Client: The target is methylated-DNA--protein-cysteine methyltransferase, a DNA repair protein. The site spans helices and neighbouring loops, and the binder is an antibody Fv.

Target: MTKFTEDVLEIIKMIPSGKVMTYGQIAALANNPRGARQVSRILHSMSGKHNLPWHRVINSKGTISLTGEPGYIQAEMLSGEGIDVINKKIDLKKHLYKFD

Starting design: VH: EVQLLESGGGLVQPGGSLRLSCAASGFTIKDSFISWVRQAPGKGLEWVSSILTFAFNIYYADSVKGRFTISRDNSKNTLYLQMNSLRAEDTAVYYCARAGPSKGKTNGVFYVWGQGTTVTVSS VL: QAVLTQPASLSASPGASASLTCTLRSGINVGKKAIYWYQQKPGSPPQYLLRYLSDSNKQQGSGVPSRFSGSKDASANAGILLISGLQSEDEADYYCMIMHDNLFVFGGGTKLTVL

Here is the predicted structure of the unmutated complex.
């Protein structure tokens, strides 16, 4: 497992309930600011194995990009954590987690 | 037209194993959120396990972790629950349930239910 | 300490209204939780009724009559299922459910009797 992958997993595991992070934000914190697509691949392949809070990761527009049933389940998981989700959109000013 | 049909229930001794099946029709299970929910005799509903097929995320209730395994076979359009190390407390009717489309919206988490299959764990 | 608490039984007359409560454990804010409601008649699987988060964020199950509605009582930390114009076929068990910590938690259920 690469250092980047290990860092991405650790960052995602630390996102608290009620907060979200973007793919690009996670990539930058893992020292590859152009690695957002790689974060998405890691999340899709490793979420079950590592029990990741995958639902707390969204795109830079504040939008749930998953379609169909997975997208609606993600919205319900976020709503259950007190995040306002309207038409798959989240107010990043309110809910973005700053991991510093 | 969307239907779920559970099978594989029966009588089993404590410590035994059993595999339940949930045959889906009218939709493709590959891209669905599908769950097992059980109900002990005279008791309420208890969520057991869910699989989110697109993201391959699997969830279990604490009471069954390490003993039960949820899986699917996309070629047979069928959901499974492998139950090991069975206990008397696992005696229940087991339902499968799907998050359903509501005219292009999928808002109900346990929207479509099967008829259930009965598991009895007894000496 | 149960995550969700429902009264075991409730009786109401035909044509009246019944208000079924689903109280969340202290530390879980009802204002932040979508409350799902299910009806179950004897010998049958449960049926989805509706989901309520807020007046602007709610969903009625397909074919569920409008006399079924959801609301919340913030002071009691409870979700509410209101059934108006009660009919004899409304006699059933009613369950609430929430998503909490990536788990699905049901209430113990309320048996509604229509006298």
């Amino acid at each position: 497992m690469t250092k980047f992958t290990e860092d991405v997993l650790e960052i995602i595991k630390m996102i608290p309930s009620g907060k979200v992070m973007t793919y690009g934000q996670i990539a930058a914190l893992a020292n590859n600011p152009r690695g957002a697509r790689q974060v998405s691949r890691i999340l899709h392949s490793m979420s079950g194995k590592h029990n990741l809070p995958w639902h707390r990761v969204i795109n830079s527009k504040g939008t749930i990009s998953l379609t169909g049933e997975p997208g609606y389940i993600q919205a319900e998981m976020l709503s259950g954590e007190g995040i306002d989700v309207i038409n798959k959109k989240i107010d990043l000013k309110k809910h973005l987690y700053k991991f510093d | 037209e969307v239907q779920l049909l559970e099978s594989g229930g029966g009588l089993v001794q404590p410590g035994g194993s059993l595999r339940l099946s949930c045959a889906a029709s009218g939709f493709t299970i590959k891209d669905s959120f599908i769950s097992w929910v059980r109900q002990a005799p005279g008791k309420g509903l208890e969520w057991v396990s869910s699989i989110l097929t697109f993201a391959f995320n699997i969830y279990y209730a604490d009471s069954v972790k390490g003993r039960f395994t949820i899986s699917r076979d996309n070629s047979k359009n069928t959901l499974y629950l492998q139950m090991n190390s069975l206990r008397a407390e696992d005696t229940a009717v087991y339902y499968c349930a799907r998050a359903g489309p509501s005219k292009g919206k999928t808002n109900g988490v346990f929207y479509v239910w099967g008829q259930g299959t009965t598991v009895t764990v007894s000496s | 300490q149960a995550v969700l608490t429902q009264p075991a039984s409730l009786s109401a007359s035909p044509g009246a209204s019944a208000s079924l409560t689903c109280t969340l454990r202290s530390g879980i804010n009802v204002g932040k939780k979508a409350i799902y409601w299910y009806q179950q008649k004897p010998g049958s699987p449960p049926q989805y009724l509706l989901r309520y988060l807020s007046d602007s964020n709610k969903q009625q199950g397909s074919g569920v009559p409008s006399r079924f509605s959801g609301s919340k009582d913030a002071s009691a930390n409870a979700g509410i299922l209101l059934i108006s114009g009660l009919q004899s076929e409304d006699e059933a068990d009613y369950y609430c459910m929430i998503m909490h910590d990536n788990l699905f938690v049901f209430g113990g259920g309320t048996k509604l009797t229509v006298l």

Consultant: All structures and outcomes here are computed, not measured. Numbering runs sequentially along each chain. Binder residues carry VH or VL, and residues without either label belong to the target.

Client: The first candidate is VH F33A + VL K33N. VH Phe33 rests against Ile73 and hydrogen-bonds through its backbone to Glu69, while VL Lys33 touches Gly80 and bonds to its backbone. Does this bind less well than the start?

Consultant: Yes, it is predicted to, so the start remains our reference, the best design so far. VH Ala33 keeps Ile73, but both hydrogen bonds disappear and VL Asn33 only grazes Gly80. Either change could be responsible.

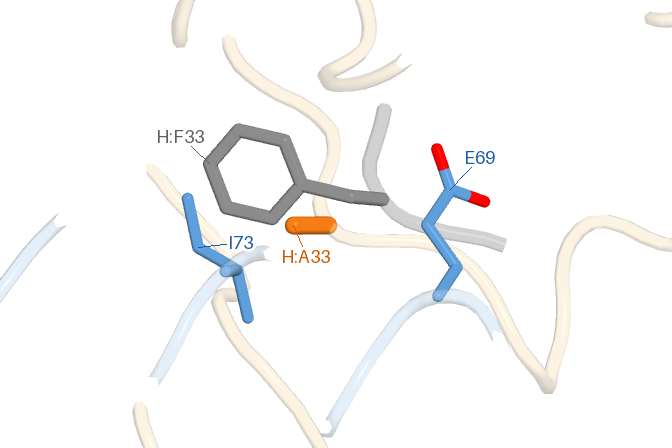
VH F33A is shown with the old side chain gray, the new one orange, and target Glu69 and Ile73 blue. Here and below, any dashes link polar atoms that lie close in one sampled model; the text counts only contacts that most of the models share.

Client: Is VL K33D alone, at that same Gly80 contact, harmful or helpful?

Consultant: Harmful, by prediction. Aspartate loses the hydrogen bond and scarcely reaches Gly80. Its negative charge may also be unwelcome near the acidic Glu81 and Asp84.

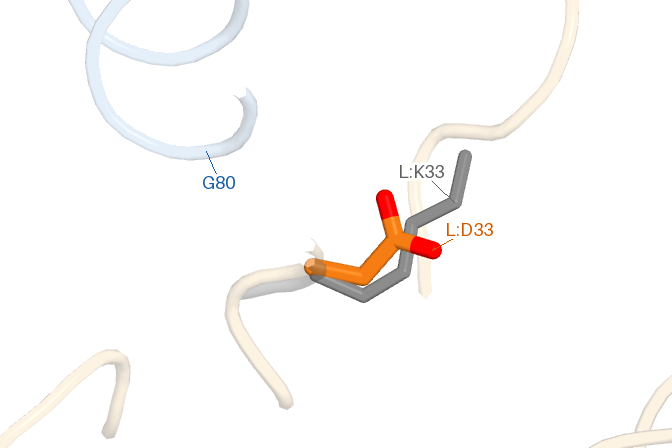
VL K33D appears beside target Gly80, with the old binder laid onto the new pose.

Client: Rate VL K32N + VL M99D. The lysine lies against Gly82, the methionine against Glu76 and Met77.

Consultant: Very harmful, most likely. The modelled pose is too uncertain for its contacts to be read. Placing a carboxylate beside Glu76 and the nonpolar Met77 is a plausible cause, but the two changes aren't separated.

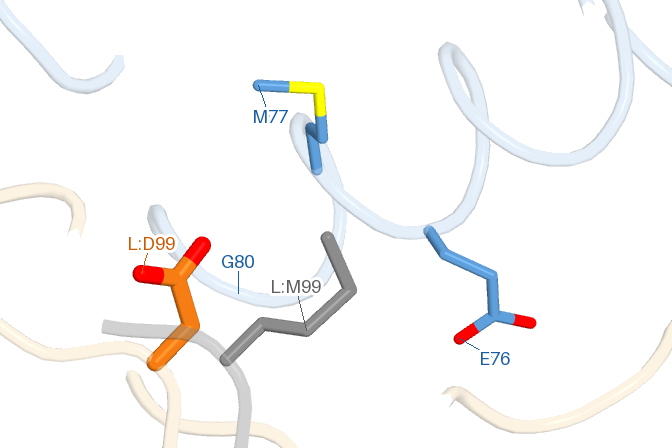
VL M99D is shown with target Glu76, Met77 and Gly80.

Client: VH Asn107 just brushes Tyr72. Does VH N107R undermine what the reference does well?

Consultant: No, predicted binding keeps pace. The longer arginine settles against Tyr72, but that contact apparently adds little, so the reference keeps asparagine.

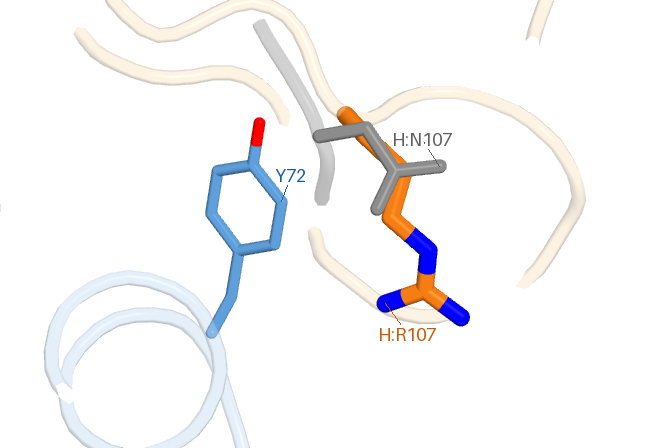
VH N107R is shown beside target Tyr72.

Client: VH Ala99 makes only glancing contact with Glu69. Should VH A99Y go into affinity maturation?

Consultant: Yes; it boosts predicted binding, and this candidate becomes the reference. Tyrosine lies against Ile73 and Glu76, probably covering helix surface that alanine cannot reach. VH Phe54 also gains Trp54 and Ile73, and VH Asp31 meets Pro70, although VH Tyr59 loses its hydrogen bond to Trp54.

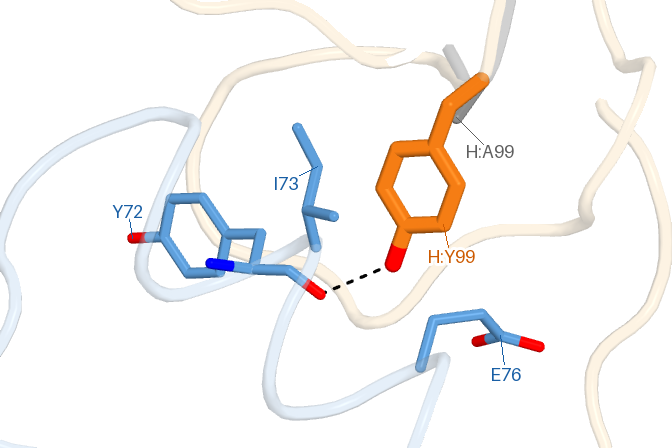
VH A99Y appears with target Tyr72, Ile73 and Glu76, the old binder overlaid on the new pose.

Client: VH Phe33 now touches just Ile73. Would VH F33L make the antibody bind any differently?

Consultant: No, essentially no differently in the prediction. Leucine also meets Ile73, suggesting that this hydrophobic contact needs no aromatic ring. Phenylalanine stays.

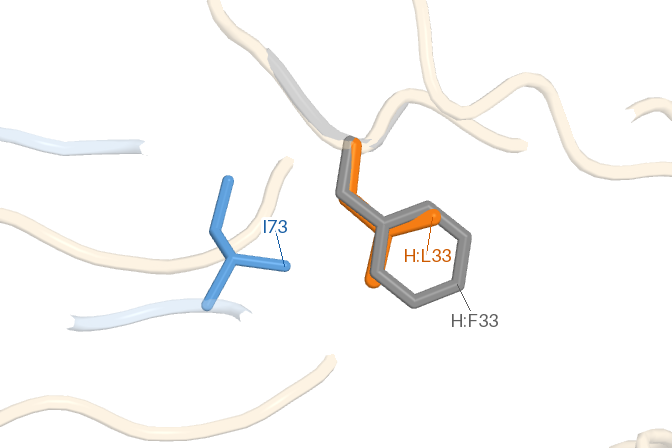
VH F33L is shown beside target Ile73.

Client: Next is VH N57R + VL R51K. The asparagine hydrogen-bonds to Ser47 and the backbone of target Leu52, and VL Arg51 forms a salt bridge with Glu76. Does this candidate bind less well?

Consultant: Yes, less well as modelled. VH Arg57 keeps the Ser47 bond, switches its backbone partner to Leu43 and leans on Trp54, while VL Lys51 preserves the salt bridge. However, backbone hydrogen bonds from VH Ala55 to Gly48 and VH Ile58 to Asn51 vanish. The bulkier arginine may displace its loop, though neither change is tested alone.

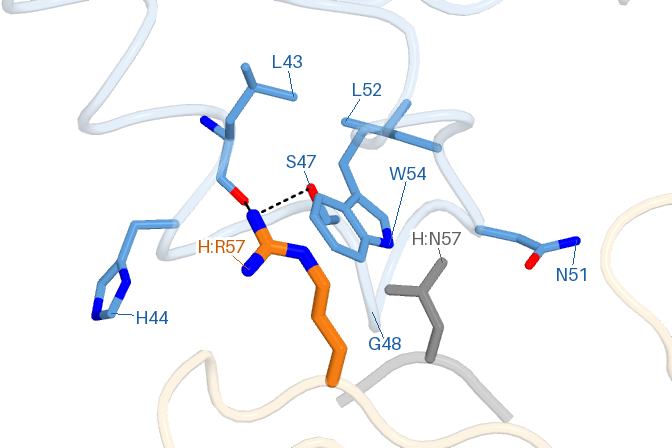
VH N57R is shown among target Leu43, His44, Ser47, Gly48, Asn51, Leu52 and Trp54.

Client: Is VH S102T + VL Y36K harmful or helpful? The serine hydrogen-bonds to Glu69; the tyrosine bonds to Glu76 and lies against it and Gly80.

Consultant: Harmful, the prediction says. VH Thr102 has no stable contact, VL Lys36 forms a salt bridge with Glu76, and the pose shifts. VH Phe54 loses Ile73 and VH Ala55 its Gly48 bond, so the rearrangement may cost more than the charge pair returns. Either change could drive it.

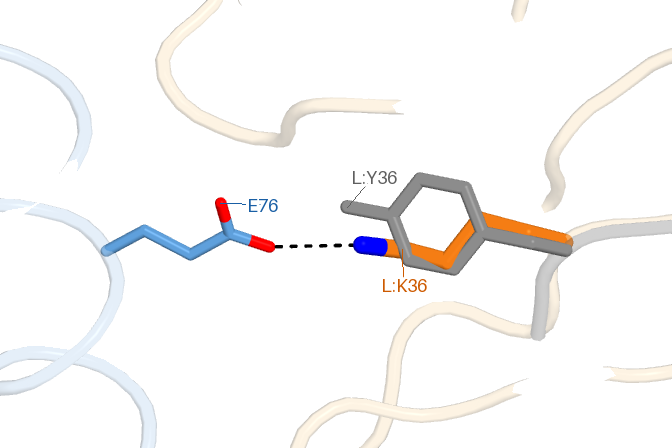
VL Y36K appears beside target Glu76, with the old binder overlaid on the new pose.

Client: Rate VH F33Y, back at the phenylalanine that touches Ile73.

Consultant: Neutral, most likely. Tyrosine reaches Met77 as well as Ile73 without improving computed binding. The shared ring presumably does the useful work, and the reference stands.

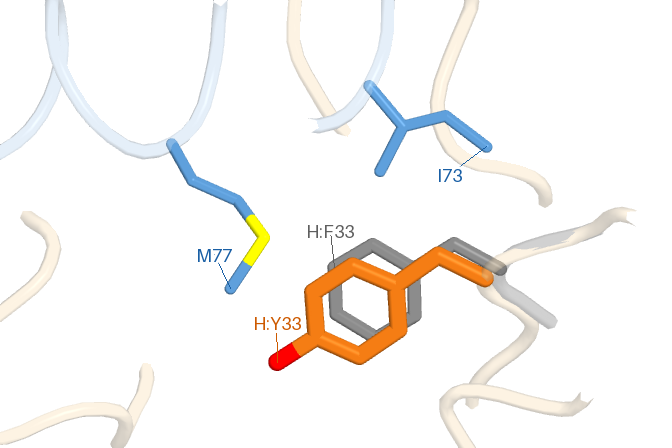
VH F33Y is shown with target Ile73 and Met77.

Client: VL Lys32 now only skims Glu81 and Gly82. Does VL K32A undermine the reference?

Consultant: No, it is expected to keep pace. Alanine skims the same pair, suggesting that the lysine's charge contributes little here. The change isn't carried forward.

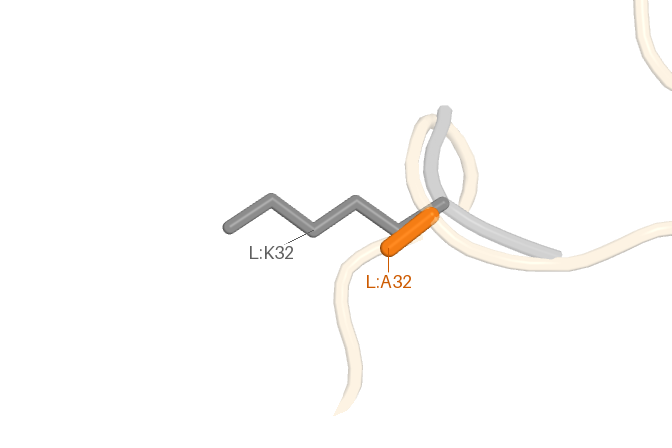
VL K32A is shown with no target residue near enough to draw.

Client: Should VL Y36R go into maturation? It replaces the tyrosine that bonds to Glu76 and touches Gly80.

Consultant: No; it severely undermines predicted binding. Arginine makes a salt bridge with Glu76, but the Gly80 contact goes, VH Asp31 leaves Pro70 and VH Phe54 leaves Ile73. The lysine candidate shares those losses, so a long, positive side chain here seems to disturb packing elsewhere.

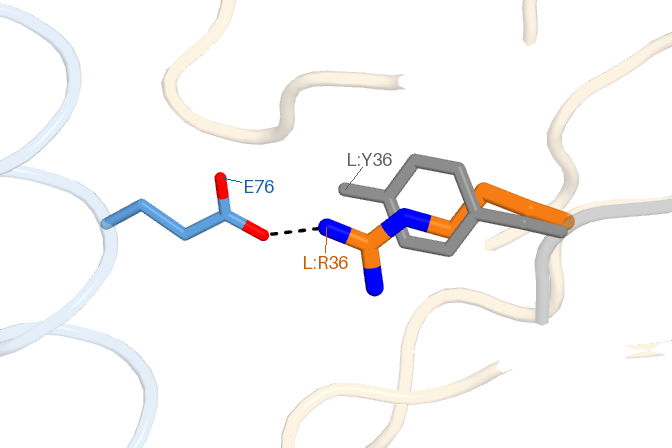
VL Y36R appears beside target Glu76, with the old binder laid onto the new pose.

Client: VH Ala55 touches Trp54 and shares a backbone hydrogen bond with Gly48. Would VH A55M bind any differently?

Consultant: Yes, more strongly by prediction, making it the new reference. Methionine retains both contacts and adds Leu43, His44 and Ser47. Its flexible, nonpolar side chain probably moulds itself to the surface between that helix and Trp54. VL Ala34 also gains a backbone bond with Gly80, while VH Ile58 loses its bond to Asn51.

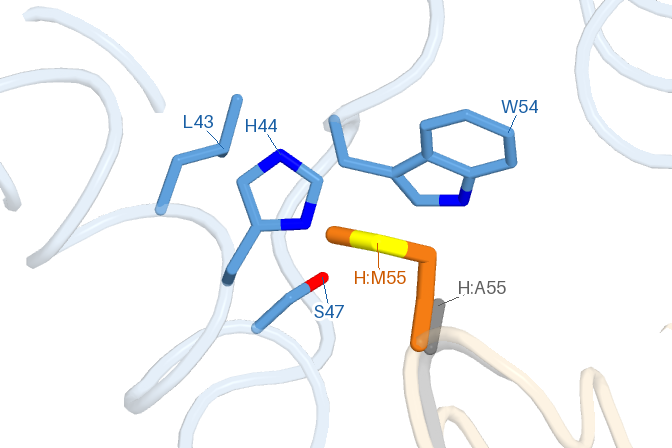
VH A55M is shown with target Leu43, His44, Ser47 and Trp54.

Client: VH Thr106 sits against Tyr72 and Glu76. Does the VH T106P candidate bind less well?

Consultant: No, just as well in the model. Proline makes no lasting target contact, so the threonine's contacts look dispensable. The reference is unchanged.

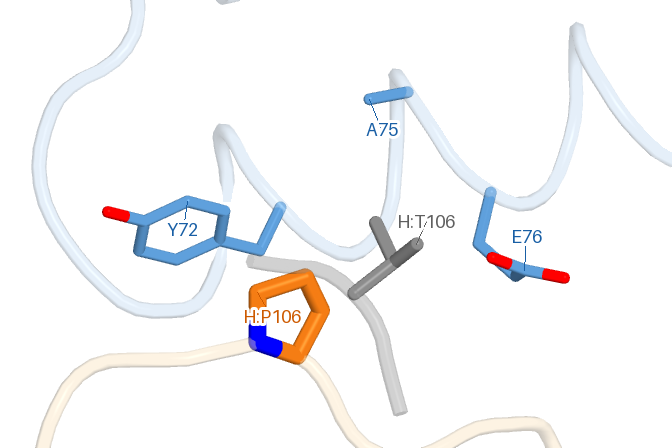
VH T106P is shown with target Tyr72, Ala75 and Glu76.

Client: Is VH M55W + VH I58N harmful or helpful? The methionine contacts Leu43, His44, Ser47, Gly48 and Trp54, while the isoleucine hardly reaches Asn51.

Consultant: Harmful, with a large predicted loss. VH Trp55 keeps Leu43, His44 and Trp54 and adds Leu66, but gives up Ser47 and the Gly48 backbone bond. VH Phe33 loses Met77, and VH Phe54 loses Ile73. The rigid indole may be too bulky, although the VH Ile58 change could also unsettle the loop.

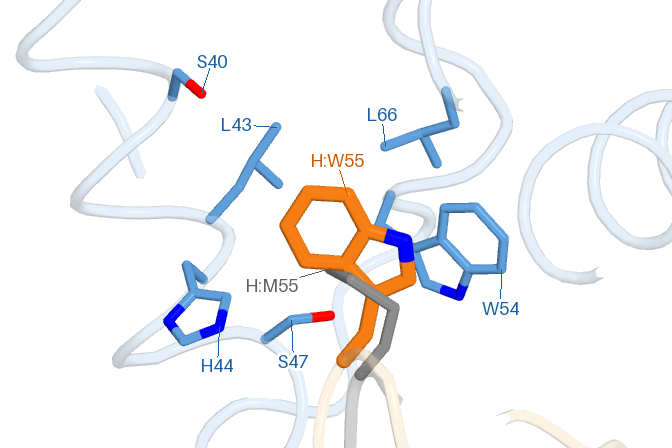
VH M55W is shown among target Ser40, Leu43, His44, Ser47, Trp54 and Leu66.

Client: Rate VL K33A + VL Y36T. The lysine now only grazes Ser17 and Gly80; the tyrosine still bonds to Glu76 and touches Gly80.

Consultant: Neutral for predicted binding, so the reference stays. Neither new residue holds a steady contact, but new interactions may compensate: hydrogen bonds from the VH Gly108 backbone to Glu76 and VL Asn102 to His55, and a salt bridge from VL Lys32 to Asp84. This suggests the earlier losses at VL position 36 reflect the incoming residues more than the missing tyrosine.

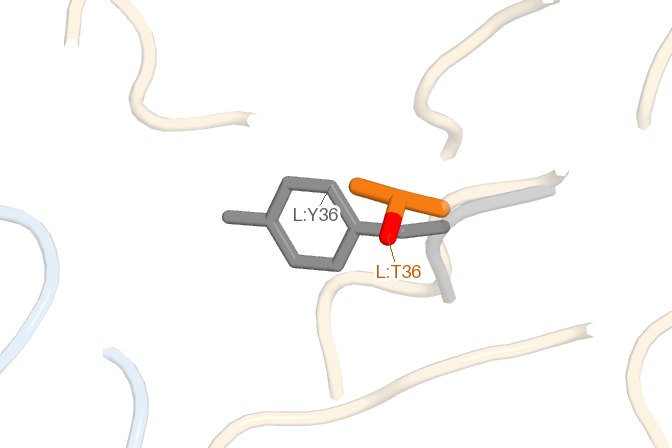
VL Y36T appears with the old binder overlaid on the new pose and no target residue near enough to draw.

Client: VH Leu52 rests on Trp54 and Met77, and VH Phe56 lightly brushes His44 and Gly48. Does VH L52V + VH F56G undermine the reference?

Consultant: No, it is predicted to build on it, and both changes are kept. Valine retains only Trp54, glycine just brushes Gly48, and VH Tyr99 gains a hydrogen bond to the Glu76 backbone. Smaller residues may let the loop settle better, but the contacts explain little, and neither change can take sole credit.

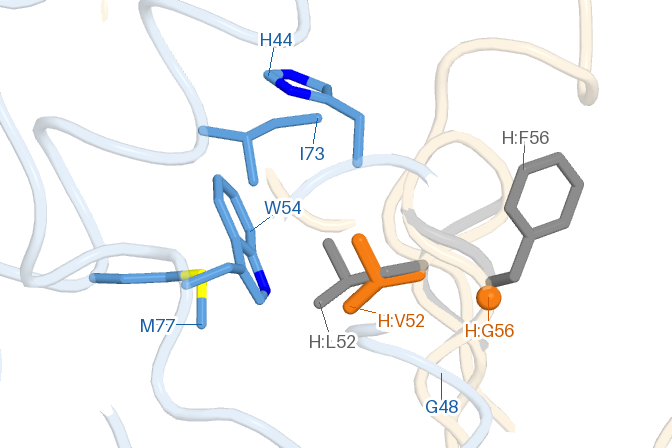
VH L52V + VH F56G is shown with target His44, Gly48, Trp54, Ile73 and Met77.

Client: Which design comes out best overall?

Consultant: That candidate, which combines VH L52V + VH A55M + VH F56G + VH A99Y. Its predicted binding is far better than the start's, and its interface is confidently modelled.

Final design: VH: EVQLLESGGGLVQPGGSLRLSCAASGFTIKDSFISWVRQAPGKGLEWVSSIVTFMGNIYYADSVKGRFTISRDNSKNTLYLQMNSLRAEDTAVYYCARYGPSKGKTNGVFYVWGQGTTVTVSS VL: QAVLTQPASLSASPGASASLTCTLRSGINVGKKAIYWYQQKPGSPPQYLLRYLSDSNKQQGSGVPSRFSGSKDASANAGILLISGLQSEDEADYYCMIMHDNLFVFGGGTKLTVL

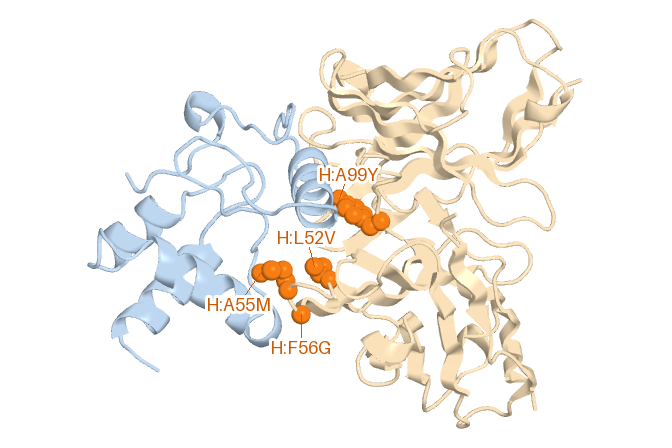
The whole final complex shows the target in pale blue, the binder in pale orange, and side chains that differ from the start as orange spheres.

Client: So what does this target want from a binder?

Consultant: The predictions favor well-fitted packing on two patches. Tyrosine at VH 99 covers Ile73, Glu76 and Met77 and bonds to the target backbone. Flexible methionine at VH 55 covers Leu43, His44, Ser47 and Trp54 while preserving the Gly48 bond. Nearby, they favor valine at VH 52 together with glycine at VH 56, and accept phenylalanine, leucine or tyrosine at VH 33.

VH Phe54 and VL Met99 supply further hydrophobic contact. Around them, VH Asn57 bonds to Ser47, VH Arg98 pairs with Glu69, and VL Arg51 and VL Tyr36 engage Glu76, though that tyrosine appears replaceable.

The predictions argue against long, positive side chains at VL 36 and aspartate at VL 33. Tryptophan at VH 55, arginine at VH 57 and aspartate at VL 99 are also suspect, though only from paired changes. An added salt bridge seems a poor trade here when it disturbs the surrounding packing.